# Substitutions in a Nanobody Directed at a DUF3140 Domain-Containing Protein

The target was a DUF3140 domain-containing protein from a *Nocardioides* species, and the binder was a nanobody, numbered sequentially along its chain.

Target sequence: MAESHISDELWQEFHEVVNMTSRELSDWLRTDATQEDGQLVEPDSVLPEHEIGTQVVAILAKRRTDLTPDDVDTMQQVVDQVRTIRGDEPEPEAYDDDLRRTLMLFGHDPLKPAGA

Starting design, the first incumbent: QVQLQESGGGSVQAGGSLRLSCVASGSFVFLYTMDWYRQAPGKQRELVAGINLFGRTKYGDFVKGRFTISRDNAKNTVYLQMDSLKPEDTAVYYCAASQPLPGSRSYRYWGHGTQVTVSS

Here is the predicted structure of the unmutated complex.
Amino acid sequence: MAESHISDELWQEFHEVVNMTSRELSDWLRTDATQEDGQLVEPDSVLPEHEIGTQVVAILAKRRTDLTPDDVDTMQQVVDQVRTIRGDEPEPEAYDDDLRRTLMLFGHDPLKPAGA
Amino acid sequence: QVQLQESGGGSVQAGGSLRLSCVASGSFVFLYTMDWYRQAPGKQRELVAGINLFGRTKYGDFVKGRFTISRDNAKNTVYLQMDSLKPEDTAVYYCAASQPLPGSRSYRYWGHGTQVTVSS
């Protein structure tokens, strides 16, 4: 069995950043793949821009003890990228549709209400 | 660290065509809005065309209809097809990449440029 060590900090950060469930993200990626503006190649293929989100869906379906070193690397990259895009985040009105879609590729919906 | 490498510039006679390419390297470069800018001697750098990760395009007023931007996210490459070239199109053409950020904020990386020369 693979031994994977993820810090409590990264575990916590990932689940704070990824605020979509695996089902929400999976459904959204499928819907996004059919959008006219995105120009799809084939219905069953994974678009290059959807690869990271597909990995996030898979990670969300695993127990913490089943994470591989590649999963942990992906989780770190997701946290880093979402934080970079969000920055010192302004009001929700600063997120146009394209920016929101970009964050949702990582499993983060910036317009999703916190906890409530 | 995003690095951008342009190619495809050169000399062509008026009415001719050129295709510019820009290869991007770095983490998550597929997210970036990719733009072509140009700068002729003594002039300000100006937008030629842009395309975001979802394929949404924009063009400078002076080039609409003659130039076409496209991208291949699998190759991290953006293209500028330039048709019906005029001597006024002579400039250094720069590839630029902008990470999407809220509001009007943008962090931008630039290529080194490729010379396009259109002779009459």

Structures and outcomes alike were computed, not measured: each binding label rests on how the interface scored in a predicted structure.

## 1. S104R

The first candidate carried S104R, in CDR3 of the binder. It was predicted to be deleterious, and the starting design remained the incumbent. Ser104 had made no steady contact with the target, so no specific interaction was given up. The new arginine could not be placed with confidence. A plausible inference is that a large, positively charged side chain was poorly accommodated where a small, neutral one had been.

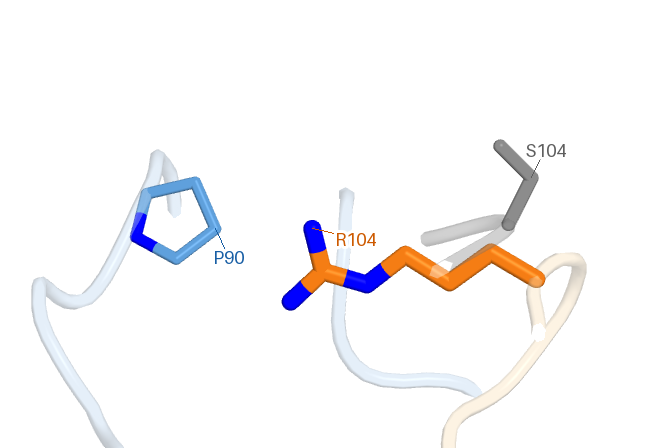
Close-up of S104R laid onto the earlier design's pose, with the old side chain in gray, the new one in orange and the target's Pro90 in blue. Dashes in these pictures mark polar contacts in a single prediction; the text counts only contacts that most of the models share.

## 2. R56N/P102A

This candidate paired R56N in CDR2 with P102A in CDR3. The pair was predicted to weaken binding, and neither substitution was kept. In the incumbent, the binder's Arg56 formed a salt bridge with the target's Asp98, although it also lay near the like-charged Arg101. Pro102 packed against Glu89, Ala94, Tyr95 and Leu99 of the target. Neither replacement was confidently positioned. Asparagine is uncharged and cannot form the salt bridge, which may have contributed, but the pair alone does not show which substitution was responsible.

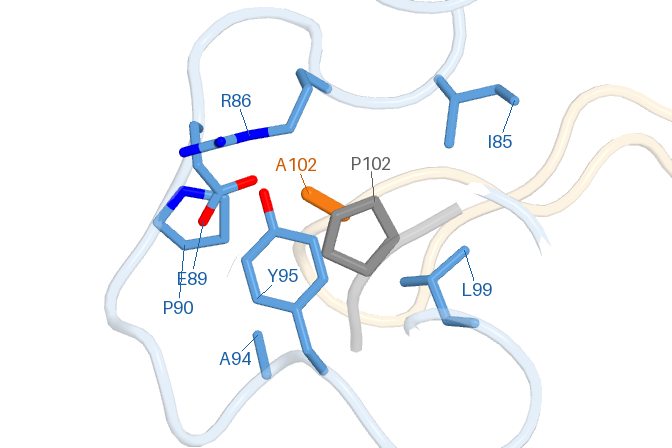
Close-up of P102A laid onto the earlier design's pose, with target residues Ile85, Arg86, Glu89, Pro90, Ala94, Tyr95 and Leu99.

## 3. L31N

The substitution L31N lay in CDR1 of the binder. The candidate was a poorer predicted binder than the incumbent and was set aside. Leu31 had packed against the target's Phe106, a helical residue, whereas the position of Asn31 was uncertain. The likely reason is polarity: asparagine offers little hydrophobic surface to an aromatic neighbour.

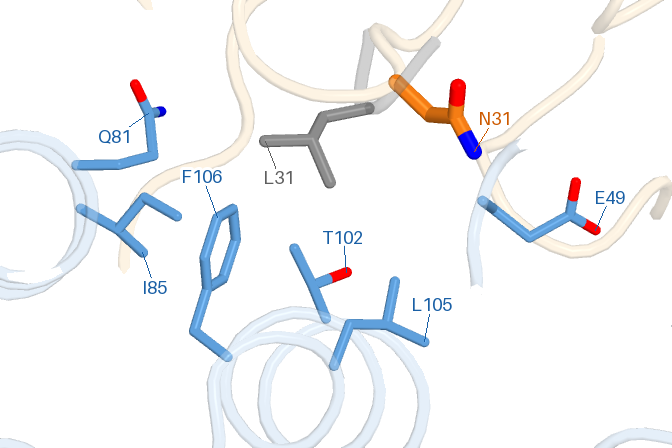
Close-up of L31N laid onto the earlier design's pose, with target residues Glu49, Gln81, Ile85, Thr102, Leu105 and Phe106.

## 4. K58N

Here K58N replaced a positively charged CDR2 residue with a neutral, polar one. It was predicted to be beneficial, and the design carrying K58N became the incumbent. Neither Lys58 nor Asn58 made a steady contact with the target, so the contacts do not explain the gain.

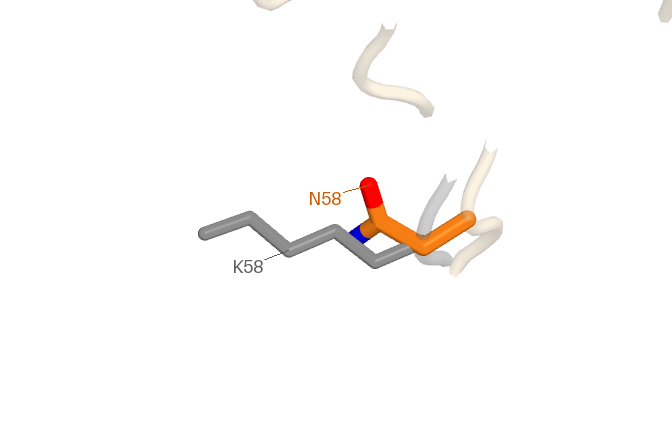
Close-up of K58N, with no target residue close enough to be drawn.

## 5. S104R

S104R was tested again, now alongside Asn58. It was predicted to weaken binding greatly, and the incumbent was unchanged. As before, Ser104 had no steady partner on the target and Arg104 had no reliable position. The contacts therefore leave the size of the loss unexplained.

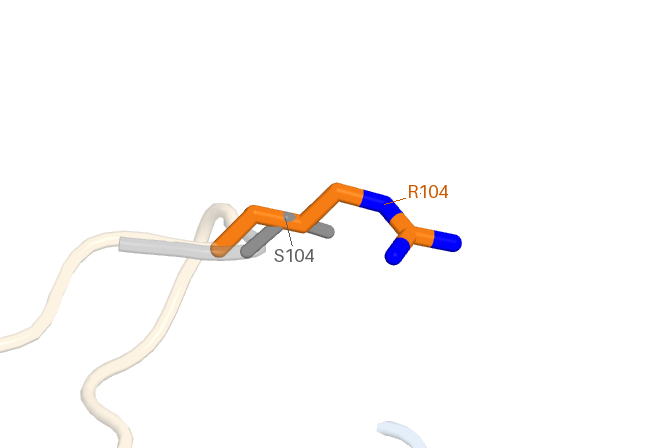
Close-up of S104R, with no target residue close enough to be drawn.

## 6. L101I

The next candidate exchanged one aliphatic residue for another in CDR3, through L101I. The substitution was predicted to be neutral and was not carried forward. Both Leu101 and Ile101 packed against the target's Ile85. Nearby, Pro102 lost its packing on Tyr95, and Gly103 lost a backbone-to-backbone hydrogen bond with Ala94. Leucine and isoleucine are alike in size and hydrophobicity, which probably accounts for the similar result.

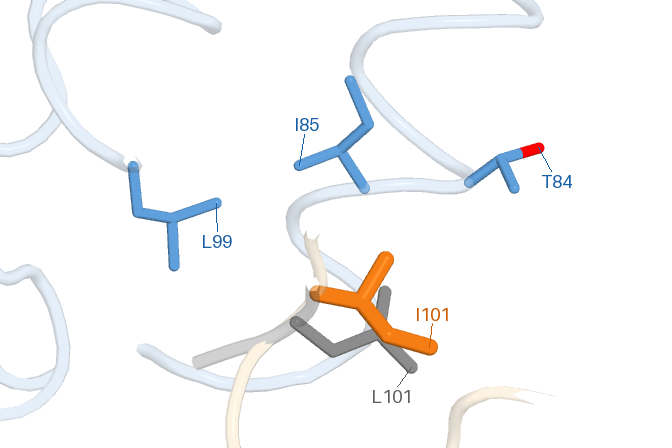
Close-up of L101I, with target residues Thr84, Ile85 and Leu99.

## 7. F30L

In CDR1, F30L removed an aromatic ring. The candidate was predicted to be a poorer binder, and Phe30 was retained. Phe30 had packed against the target's Glu49. Leu30 kept that contact and added Pro48, while neighbouring Leu31 lost its packing on Gln81. The contact at position 30 was thus not lost, and the smaller, non-aromatic side chain may simply have filled the site less well.

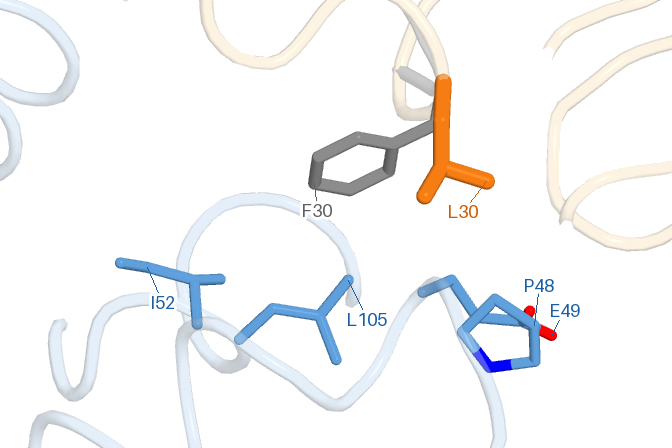
Close-up of F30L, with target residues Pro48, Glu49, Ile52 and Leu105.

## 8. P102A

P102A returned, this time without R56N and in the presence of Asn58. Alone, it was predicted to strengthen binding, and it joined K58N in the new incumbent. Pro102 had packed against Ala94, Tyr95 and Leu99 of the target. Ala102 instead packed against Arg86, Glu89 and Tyr95, and its backbone formed a hydrogen bond with the backbone of Ile85. Elsewhere in CDR3, Leu101 gained packing on Thr84, and the side chain of Arg105 gained hydrogen bonds to the backbone of Thr84 and Ile85. Against this, Leu31 lost its packing on Gln81 and Gly103 its backbone bond with Ala94. Alanine's smaller size may have allowed the loop to settle into this arrangement.

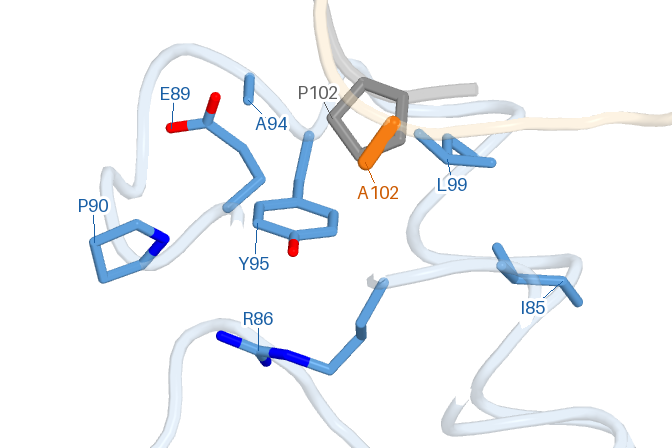
Close-up of P102A, with target residues Ile85, Arg86, Glu89, Pro90, Ala94, Tyr95 and Leu99.

## 9. R105P/R108L

Two CDR3 arginines were replaced together in R105P/R108L. The combination was predicted to be neutral, and the incumbent stood. Pro105 could not reproduce the side-chain hydrogen bonds of Arg105 to the backbone of Thr84 and Ile85. Position 108 had no steady target contact before or after. The Arg105 bonds may therefore matter little, although an offsetting effect from R108L cannot be excluded.

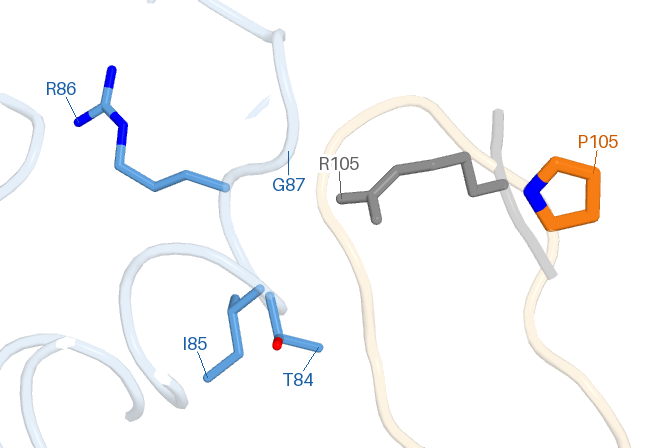
Close-up of R105P, with target residues Thr84, Ile85, Arg86 and Gly87.

## 10. F54D/R105S

This candidate combined F54D in CDR2 with R105S in CDR3. It was predicted to be strongly deleterious, and both substitutions were dropped. Phe54 had packed against Asp98 and Arg101 on a target helix, while Arg105 bonded to the backbone of Thr84 and Ile85. Neither new residue was confidently placed. Aspartate would bring negative charge towards the target's Asp98, a likely source of repulsion. Losing the Arg105 bonds had been tolerated in R105P/R108L, so suspicion falls on F54D, but the two effects were not separated.

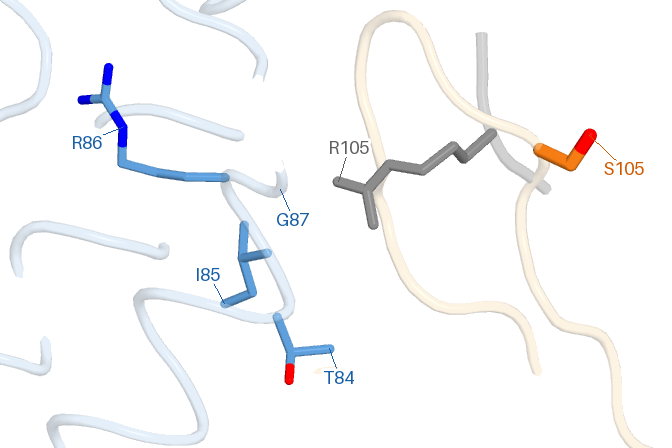
Close-up of R105S laid onto the earlier design's pose, with target residues Thr84, Ile85, Arg86 and Gly87.

## 11. S104R

S104R was next placed on the incumbent containing Asn58 and Ala102. It was again predicted to be deleterious and was not adopted. This time the side chain of Arg104 formed a hydrogen bond to the backbone of Thr84. In exchange, Arg105 lost its bonds to Thr84 and Ile85, and Ala102 lost its packing on Glu89. One arginine appears to have displaced another without a net gain.

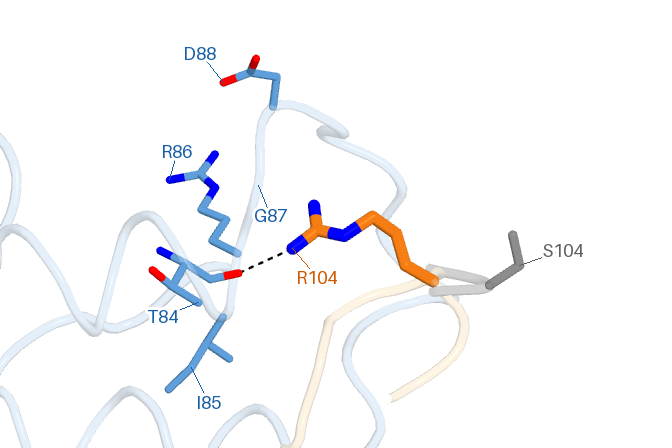
Close-up of S104R, with target residues Thr84, Ile85, Arg86, Gly87 and Asp88.

## 12. L31W

L31W placed a large aromatic residue in CDR1. The candidate was predicted to be a far poorer binder, so Leu31 stayed. Leucine had packed against Phe106 of the target, and tryptophan found no dependable position there. Although hydrophobic, tryptophan is much larger, and its bulk was probably not accommodated.

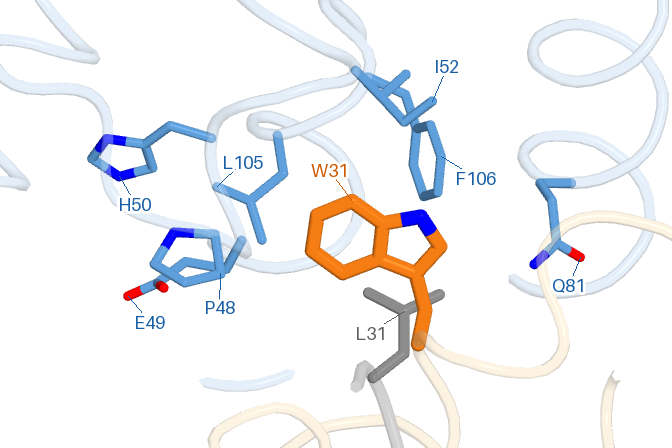
Close-up of L31W, with target residues Pro48, Glu49, His50, Ile52, Gln81, Leu105 and Phe106.

## 13. L31N/G103Q

L31N was combined with G103Q, a CDR3 substitution. Together they were predicted to weaken binding greatly, and the incumbent was retained. Leu31 had packed on Phe106, while Gly103 had only a marginal contact with Glu89. Neither replacement was reliably positioned. The loss of hydrophobic packing at position 31 is a reasonable partial explanation, since L31N had been deleterious alone; the contribution of G103Q is unknown.

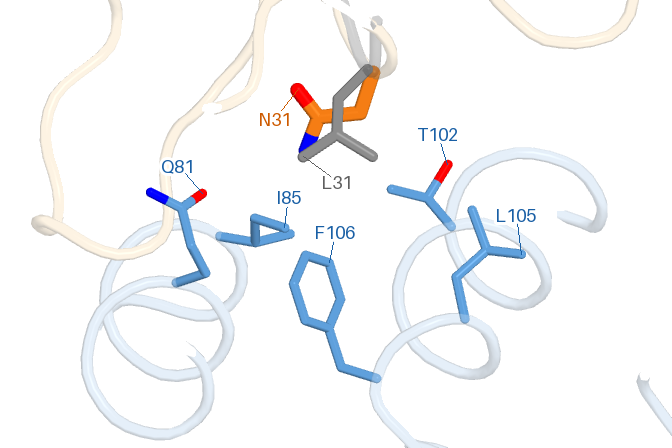
Close-up of L31N laid onto the earlier design's pose, with target residues Gln81, Ile85, Thr102, Leu105 and Phe106.

## 14. S104R/Y107E

S104R was now accompanied by Y107E, also in CDR3. The pair was predicted to be beneficial, and both substitutions entered the incumbent beside K58N and P102A. The side chain of Arg104 formed hydrogen bonds to the backbone of Thr84 and Ile85, replacing those of Arg105. Phe28 lost its packing on Ile52, and position 107 made no steady target contact with either residue. S104R alone had been deleterious in this same background, so the improvement depended on Y107E being present. Glutamate's negative charge may have offset the added arginine, but Y107E was not tested alone.

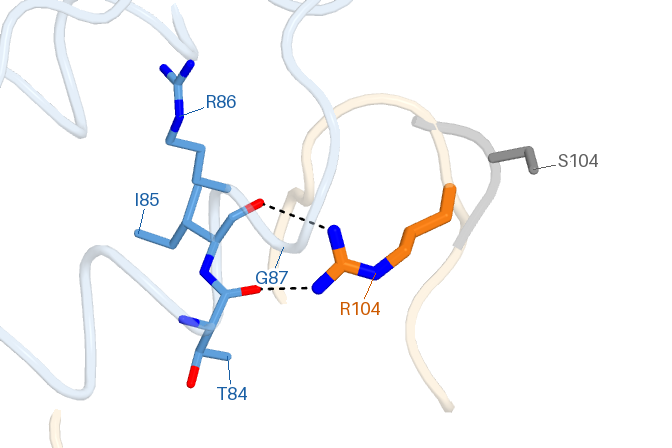
Close-up of S104R, with target residues Thr84, Ile85, Arg86 and Gly87.

## 15. L31P

L31P introduced proline into CDR1. It was predicted to be strongly deleterious and was rejected. The packing of Leu31 on the target's Phe106 was not replaced by any confident placement of Pro31. Proline is hydrophobic but smaller than leucine, and may have filled the site poorly.

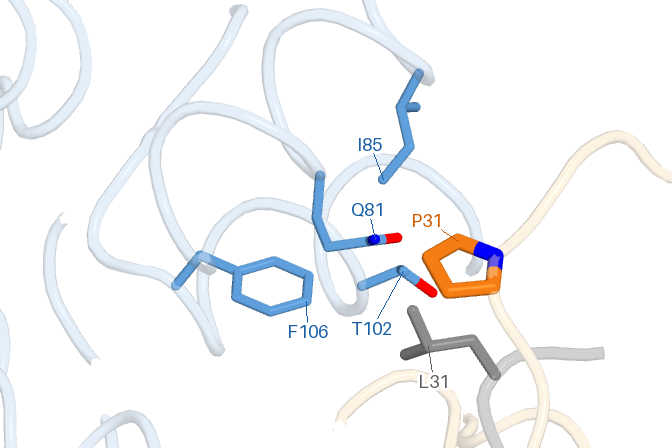
Close-up of L31P, with target residues Gln81, Ile85, Thr102 and Phe106.

## 16. L31K

L31K put a positive charge at the same CDR1 position. Binding was predicted to be much weaker, and the incumbent was unchanged. Leu31 had packed on Phe106, whereas Lys31 was not confidently located. A charged side chain is probably a poor substitute for leucine beside this aromatic residue.

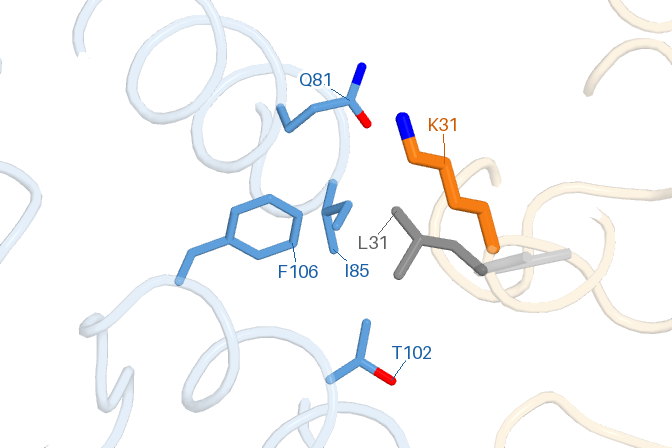
Close-up of L31K laid onto the earlier design's pose, with target residues Gln81, Ile85, Thr102 and Phe106.

## The final design

The overall best design carried K58N, P102A, S104R and Y107E: QVQLQESGGGSVQAGGSLRLSCVASGSFVFLYTMDWYRQAPGKQRELVAGINLFGRTNYGDFVKGRFTISRDNAKNTVYLQMDSLKPEDTAVYYCAASQPLAGRRSERYWGHGTQVTVSS

It was a far better predicted binder than the starting design, though its modelled interface was only moderately confident. Ala102 and Arg104 engaged the target segment around Thr84 to Tyr95. Phe54 packed against Asp98, Arg101, Thr102 and Leu105, and Arg56 kept its salt bridge with Asp98.

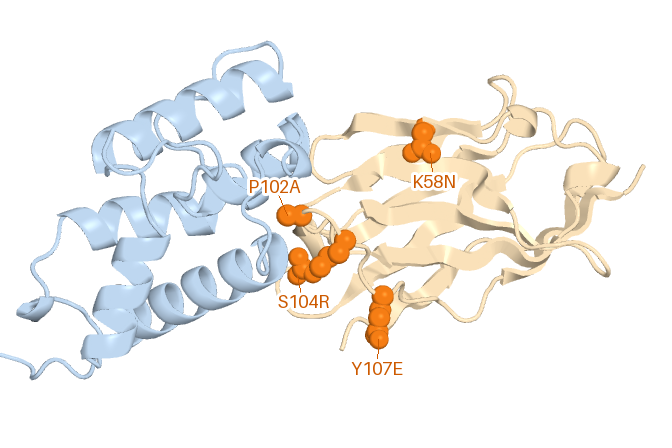
The whole final complex, with the target in pale blue, the binder in pale orange and the side chains that differ from the start as orange spheres.

## What this target wants from a binder

The predictions favor a hydrophobic CDR1 that meets the target's helices. Position 31 was the most restrictive: leucine, beside Phe106, outperformed asparagine, tryptophan, proline and lysine, which suggests a need for both hydrophobicity and moderate size. At position 30, phenylalanine was favored over leucine near Glu49.

In CDR2, the predictions favor keeping Phe54 against Asp98 and Arg101, and Arg56 paired with Asp98. Both lessons are provisional, because each residue was replaced only alongside another. Asparagine was preferred to lysine at position 58, for reasons the contacts do not reveal.

In CDR3, position 101 wants an aliphatic side chain against Ile85, and leucine and isoleucine served equally. Small alanine at 102 was favored over proline when tested alone. Arginine at 104 is best avoided without glutamate at 107; together they were favored, with Arg104 reaching the backbone of Thr84 and Ile85. The similar bonds from Arg105 appeared dispensable, although that position was never varied alone.

Above all, the predictions advise against polar, charged or oversized replacements for Leu31, and against negative charge near Asp98, the latter with the doubt that a paired test leaves.